The target was the bacterial RQC P-site tRNA stabilizing factor: MRLDKYLKVSRLIKRRPVANEACDAGRITVNGKVAKASLNVKVGDVIEITFGDKKVKVEVLSIEETYKKEEAKELYKVL

The starting antibody Fv, numbered sequentially along its heavy (H:) and light (L:) chains, was: VH: EVKLVESGGGLVKPGGSLKLSCTASGISLSNHVLSWVRQIPEKRLEWVASISVYGSISYPDSVKGRFTISRDNVRNILYLQMSSLRSEDTALYYCARGRELNYWGQGTLVTVSS VL: DIVMTQAAFSNPVTLGTSASISCRSTKSVLDDEGDTFLYWYLQKPGQSPQLLIYQGSELASGVPDRFSSSGSGTDFTLRISRVEAEDVGVYYCAQRLSSPRTFGGGTKLEIK

This is the structural model for those sequences.
């Protein structure tokens, strides 16, 4: 699954164009490296997202496609 | 190649018990939603159990309290323990992987008859 | 429970022409964010079901683009352009917006 799609389906970033922009701005790292929106996310990957002054760090638990709001939390673990 | 194979079906009397297994090869089950779906021949499909990535379990009212879904991620096996079986439980039982039921096994037949 | 309704048979079609299969739900299968929780499965003779369409209109992996789905809330149509002999089988719609997940009774595609 592409990183931008993963960020959207996990609801870490609600809209895919916003996820793409955050990748282009260098605000998203995967396993410590700045990541492109097209990066294939794998189970066990560590994603860090910079939201202005705040950072959110997660471990990928699942890459299954889901659109149910309540299921999004099953896709990752906050570190 | 992804392959799901069910086993453990057979003939059982009403009130009896049966344990179904689903083995997976070519894929891991540990990071996926797993489900059991049954089909009455030439008739509708009915969802009967799901287990989430975190281990959350759900059942329809028709089987709740009688069926138990479980998974062994180390052995890559999904189970369905069925008890208090009724004639209406007679069906072909499929295991399926994914929230959208993306992959299906071939099914194992359960017949509940006197 | 959301009941999914399909006619048991489609109108027979000639190979290479288009077919349409209808599905109706007793309640909307859209969530509050506009996502559609409608699914189509094909069961070919002697086989288990296979996913064709998820989330209302998304093609599953390996499904040719001659399959499409459209609809609104409670009424959905699966369209098959250029029907091939391999398309014979029973088509099920399903929803998972509301538990329990439910399936339609299936529509058998017939070829003239």

Every structure and binding outcome here came from computation, not experiment.

The first mutant carried L:D35Y, in CDR-L1, where the aspartate had rested against the target's Y67. Swapped into the working design, the replacement left predicted binding about the same. The tyrosine only grazed the target's K8 and R11, so its ring apparently found little to grip, and it was not kept.

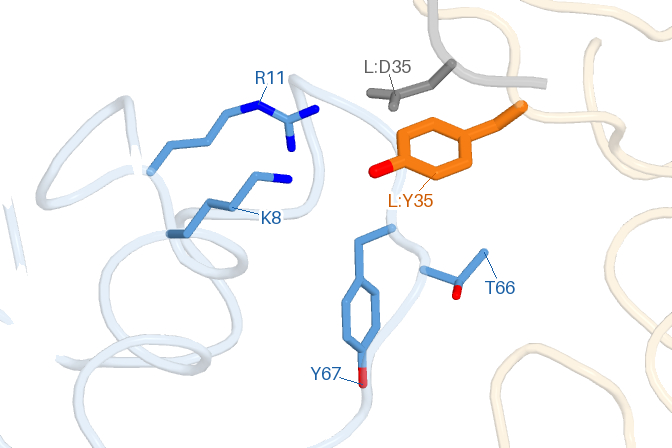
L:D35Y near target K8, R11 and Y67, with the old side chain gray, the new one orange and target residues blue. The close-ups each come from a single predicted structure, whose polar contacts are dashed; the text goes by what most predictions agree on, which may be fewer bonds.

H:R99K + L:Y54N altered both chains. The CDR-H3 arginine had packed against E64, T66 and E71 and formed salt bridges with E64, E71 and E74, while the framework tyrosine lay against E65 and hydrogen-bonded to it. The pair was a predicted regression from the working design. Neither new residue could be placed reliably. Lysine preserved the charge, but both side chains were smaller, and either may have left a gap.

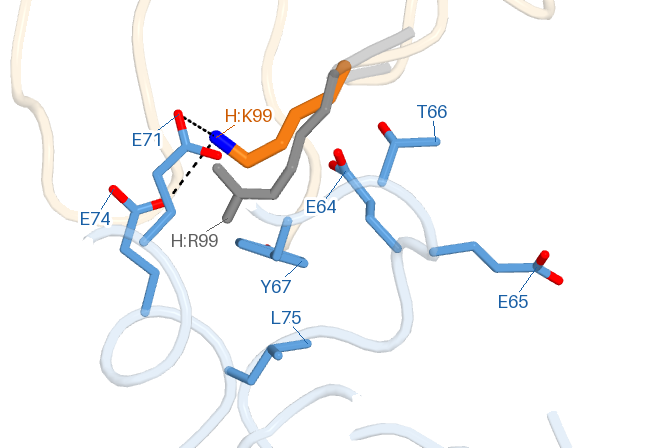
H:R99K among target E64, T66, E71 and E74.

H:N31T replaced a CDR-H1 asparagine whose backbone hydrogen-bonded to S62. Following the replacement, the modelled complex was about equally stable. Threonine retained that bond, as a main-chain interaction would allow, and added packing against V43 to no evident benefit. The asparagine stayed.

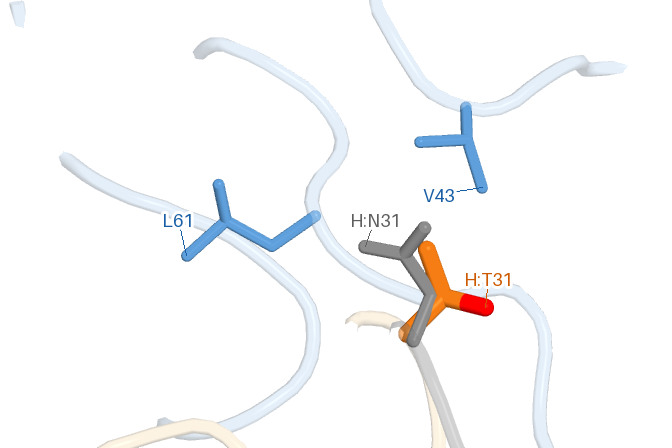
H:N31T beside target V43 and L61.

L:D35N removed the charge from the aspartate lying against Y67. In silico, the mutant's affinity was on par with the working design. Asparagine merely brushed Y67, and elsewhere H:Y54 gained a hydrogen bond to the K73 backbone. The charge at L:35 seemed dispensable, but the replacement was not adopted.

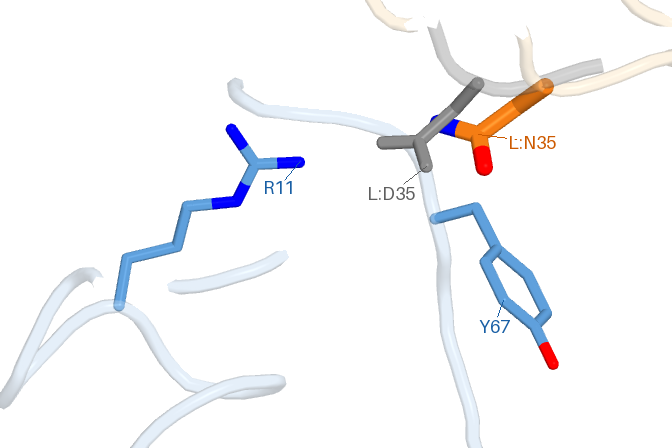
L:D35N with target R11 and Y67.

Next came H:Y54E + H:E100R. The CDR-H2 tyrosine had packed against L61 and E74 and hydrogen-bonded to the Y76 backbone, whereas the CDR-H3 glutamate made only glancing contact with E65. Together they did not appreciably alter predicted binding. H:R100 formed a salt bridge with E65, but H:E54 pressed a like charge against E74. The H:V33 backbone bond to E64 and the H:R99 packing on E71 also disappeared. Gains and losses may have cancelled, and the working design stood.

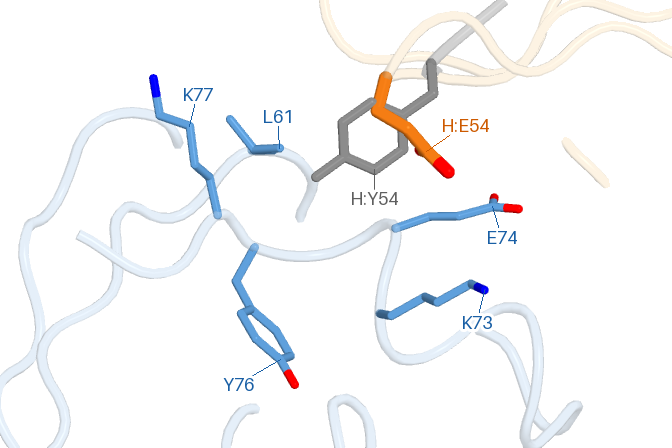
H:Y54E near target L61, E74 and Y76.

L:Y54G + L:R96P replaced the tyrosine on E65 and a CDR-L3 arginine. That arginine had formed a salt bridge with E71 and, despite their like charges, packed against K68 and bonded to it through the backbone. The predicted result was a large regression, with no dependable pose for either residue. Glycine offered no side chain, and proline lacked both the charge and a backbone NH, so either could have been responsible.

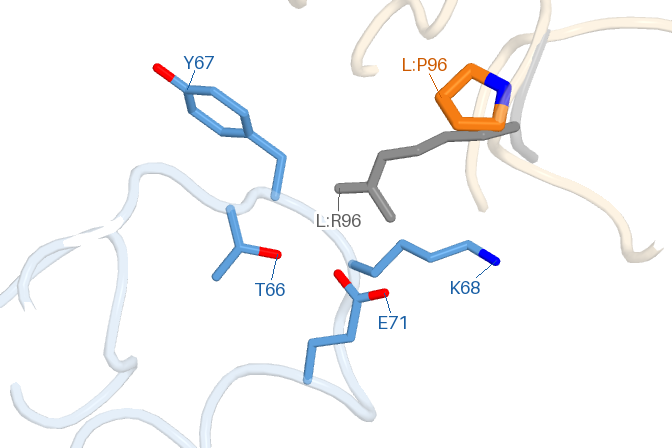
L:R96P laid onto the earlier design's pose, with target T66, K68 and E71.

L:E33Y exchanged the CDR-L1 glutamate that formed a salt bridge with R11. With this single replacement, the complex was predicted to be less stable. The tyrosine's position was uncertain, but the likeliest cost was the lost charge pairing, which a neutral ring could not supply.

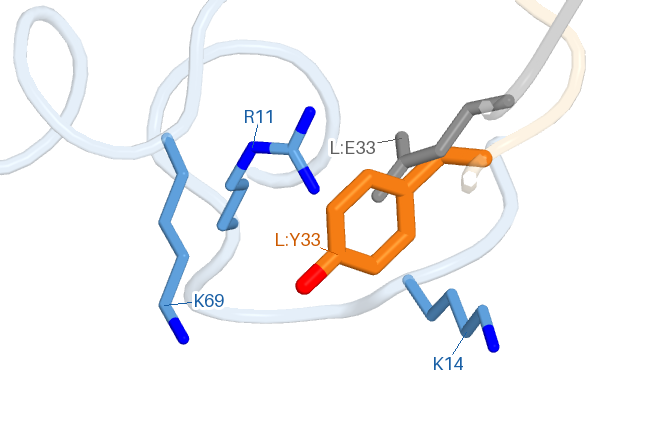
L:E33Y near target R11, K14 and K69.

L:E33Q + L:F37Y changed the same R11 partner along with a CDR-L1 phenylalanine that lay against Y67 and K68. Computed affinity declined relative to the working design, and neither side chain was placed with confidence. Neutralizing L:E33 was again a plausible cause, although the added hydroxyl at L:37 could not be cleared of blame.

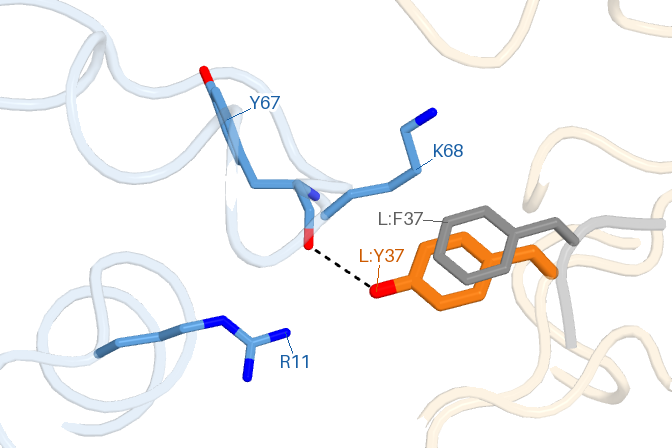
L:F37Y beside target R11, Y67 and K68.

H:Y54R + H:R99Y traded residue types between two loops, replacing the tyrosine at L61, E74 and Y76 and the arginine that bridged E64, E71 and E74. The exchange greatly boosted predicted binding and became the working design. H:R54 hydrogen-bonded to the backbones of K73 and Y76, packed against E74 and bonded to it through its own backbone. H:Y99 kept the packing on E64, T66 and E71 without any salt bridge. New hydrogen bonds joined H:S52 to E74 and L:R96 to T66, and H:V53 settled against S62.

A basic side chain plausibly suited the backbone carbonyls at the end of the target's helix, while a ring could cover the surface beneath H:99 without burying a charge. Neither replacement was tried alone, so the credit belonged to the pair.

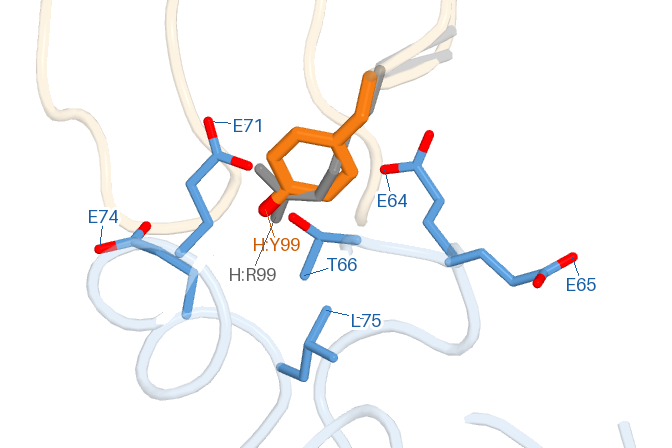
H:R99Y among target E64, T66, E71 and E74.

H:R54K then replaced the arginine that lay on E74 and reached the K73 and Y76 backbones. This was a predicted improvement on the working design and was carried forward. Lysine retained those interactions and added packing against L61, while H:S52 packed against E74 and the H:V53 backbone bonded to it. The light chain gave up some contact, L:Y54 with Y67 and L:R96 with T66 and the packing on K68. The slimmer side chain probably let CDR-H2 sit closer.

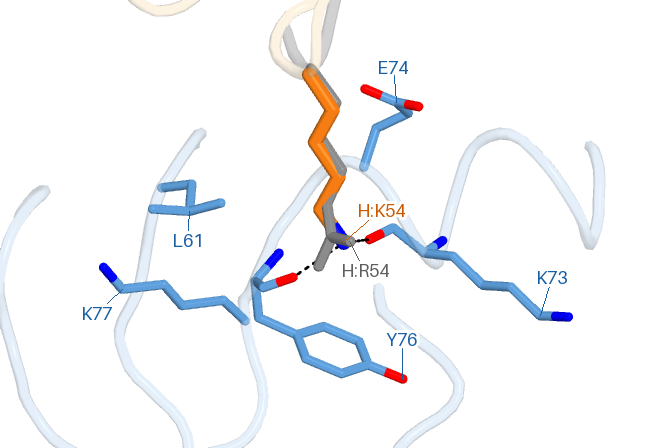
H:R54K with target L61, K73, E74 and Y76.

H:Y99D + L:F37L took away the tyrosine covering E64, T66 and E71 and the phenylalanine against Y67 and K68. Following these replacements, the modelled complex was far less stable, and neither residue had a trustworthy pose. Aspartate would have brought negative charge to a cluster of glutamates, and leucine would have offered a less flat packing surface, but their effects could not be separated.

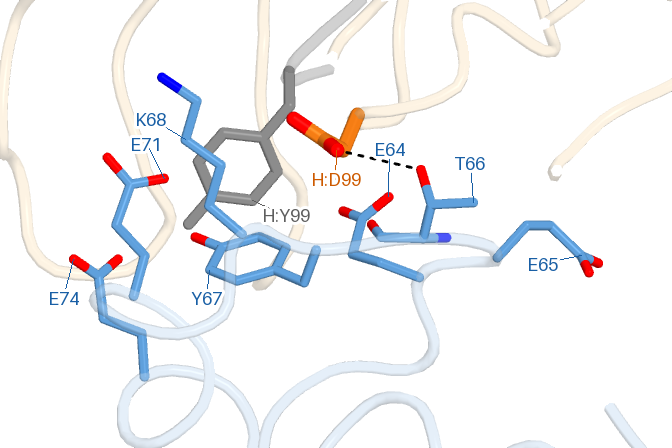
H:Y99D among target E64, T66, E71 and E74.

H:Y99A + L:D35S shortened that same tyrosine and the aspartate, which by then only skimmed Y67. In silico, affinity fell below that of the working design. Alanine made a backbone hydrogen bond to E64 but lost the ring's packing, serine held no lasting contact, and H:S52 no longer packed against E74. Since L:35 had tolerated other replacements, the missing bulk at H:99 was the likelier cause.

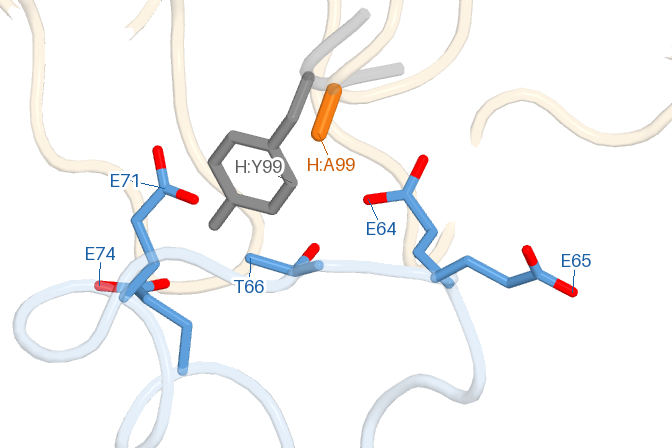
H:Y99A with target E64, T66 and E71.

H:V53R replaced a CDR-H2 valine that packed against S62 and bonded to E74 through its backbone. Introduced alone, it severely impaired predicted binding. Arginine made only faint contact with L61 and E74, and H:N31 lost a hydrogen bond to the L61 backbone. Despite the acidic surroundings, this site appeared too tight for a long, charged side chain.

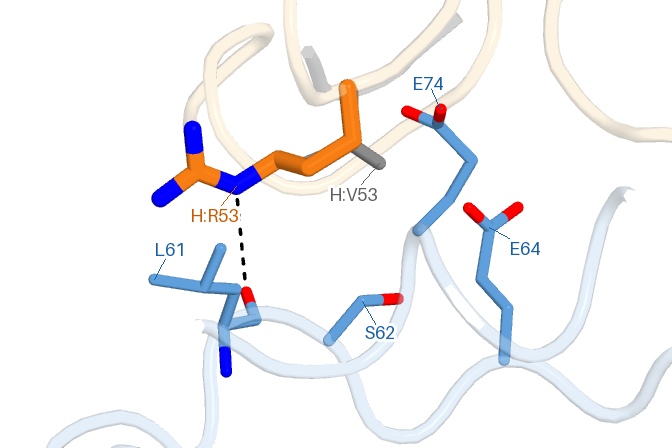
H:V53R near target L61, S62 and E74.

H:H32Y + H:V33Y changed neighbors in CDR-H1, where the histidine packed against E64 and the valine's backbone hydrogen-bonded to it. The mutant was a predicted improvement and became the working design. The tyrosines made the same contacts as their predecessors, which left the gain unexplained, and neither could be credited individually.

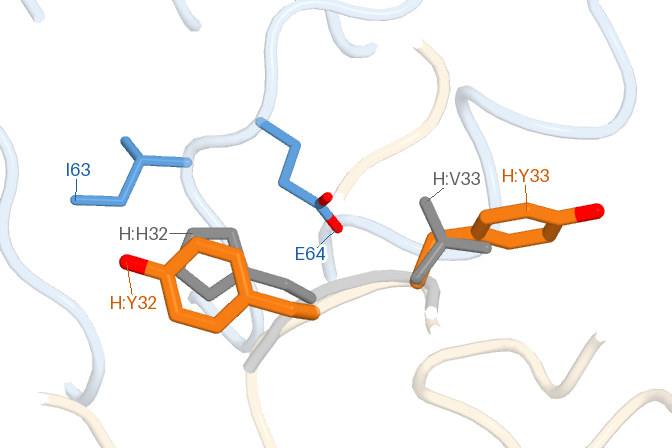
H:H32Y + H:V33Y beside target I63 and E64.

H:Y32K + L:E33Q replaced the tyrosine against E64 and the glutamate paired with R11. Afterward, the complex was predicted to be less stable. Lysine still packed against E64 and added a hydrogen bond to the I63 backbone, and H:V53 packed against S62. However, glutamine had no persistent target contact, and H:N31 lost its bond to the L61 backbone. The broken R11 salt bridge fitted the earlier losses at L:33, though the lysine may have contributed.

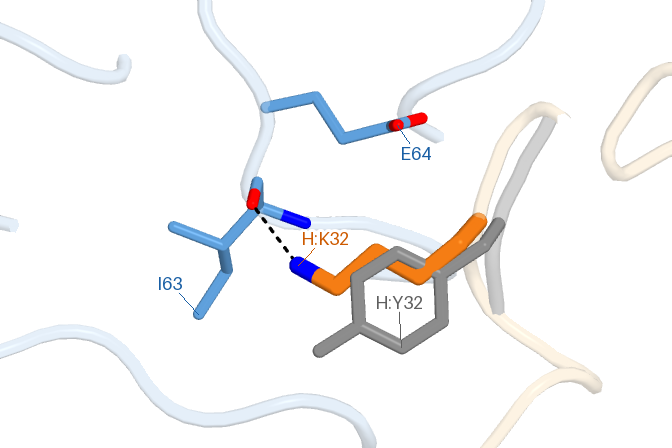
H:Y32K beside target I63 and E64.

The best design overall carried H:H32Y + H:V33Y + H:Y54K + H:R99Y with an unchanged light chain. It was predicted to bind far better than the starting Fv, through a confidently modelled interface.

Its sequence was: VH: EVKLVESGGGLVKPGGSLKLSCTASGISLSNYYLSWVRQIPEKRLEWVASISVKGSISYPDSVKGRFTISRDNVRNILYLQMSSLRSEDTALYYCARGYELNYWGQGTLVTVSS VL: DIVMTQAAFSNPVTLGTSASISCRSTKSVLDDEGDTFLYWYLQKPGQSPQLLIYQGSELASGVPDRFSSSGSGTDFTLRISRVEAEDVGVYYCAQRLSSPRTFGGGTKLEIK

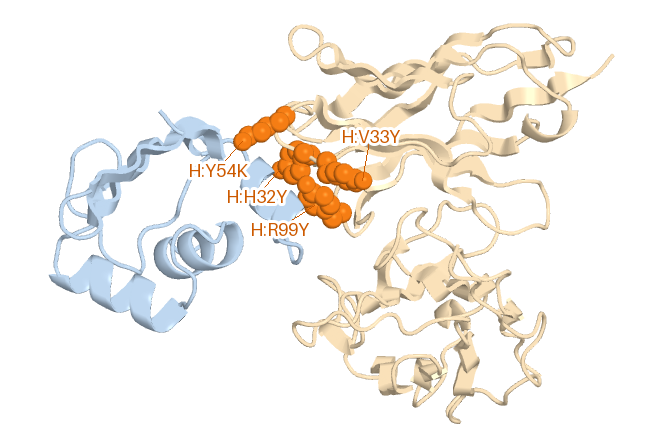
The whole final complex, with the target pale blue, the binder pale orange and side chains that differ from the start as orange spheres.

The predictions favored a binder that followed the target's L61–K68 loop and the helix bearing E71, K73 and E74, relying heavily on packing and backbone hydrogen bonds. At H:54, lysine did best, lying against L61 and E74 while reaching the K73 and Y76 backbones. Beside it, the compact valine at H:53 was strongly preferred to arginine, and H:S52 bonded to E74. At H:99, tyrosine over E64, T66 and E71 was favored, though only tested in combination. Tyrosines at H:32 and H:33 helped as a pair next to E64, with H:N31 holding L61 and S62.

On the light chain, the predictions supported keeping the acidic L:E33 opposite R11, since every mutant that neutralized it fared worse. L:F37 on Y67 and K68, L:R96 at E71 and K68, and L:Y54 also looked worth preserving, although each was only replaced alongside another residue. L:Q55 on Y67 and the L:L97 backbone at K68 went untested, while L:35 and H:31 tolerated the single replacements tried. The changes to avoid were a long side chain at H:53, loss of the charge at L:33 and, less certainly, a small or acidic residue at H:99. Adding positive charge near the target's glutamates was not enough in itself, as it seemed to pay only where the side chain also fitted.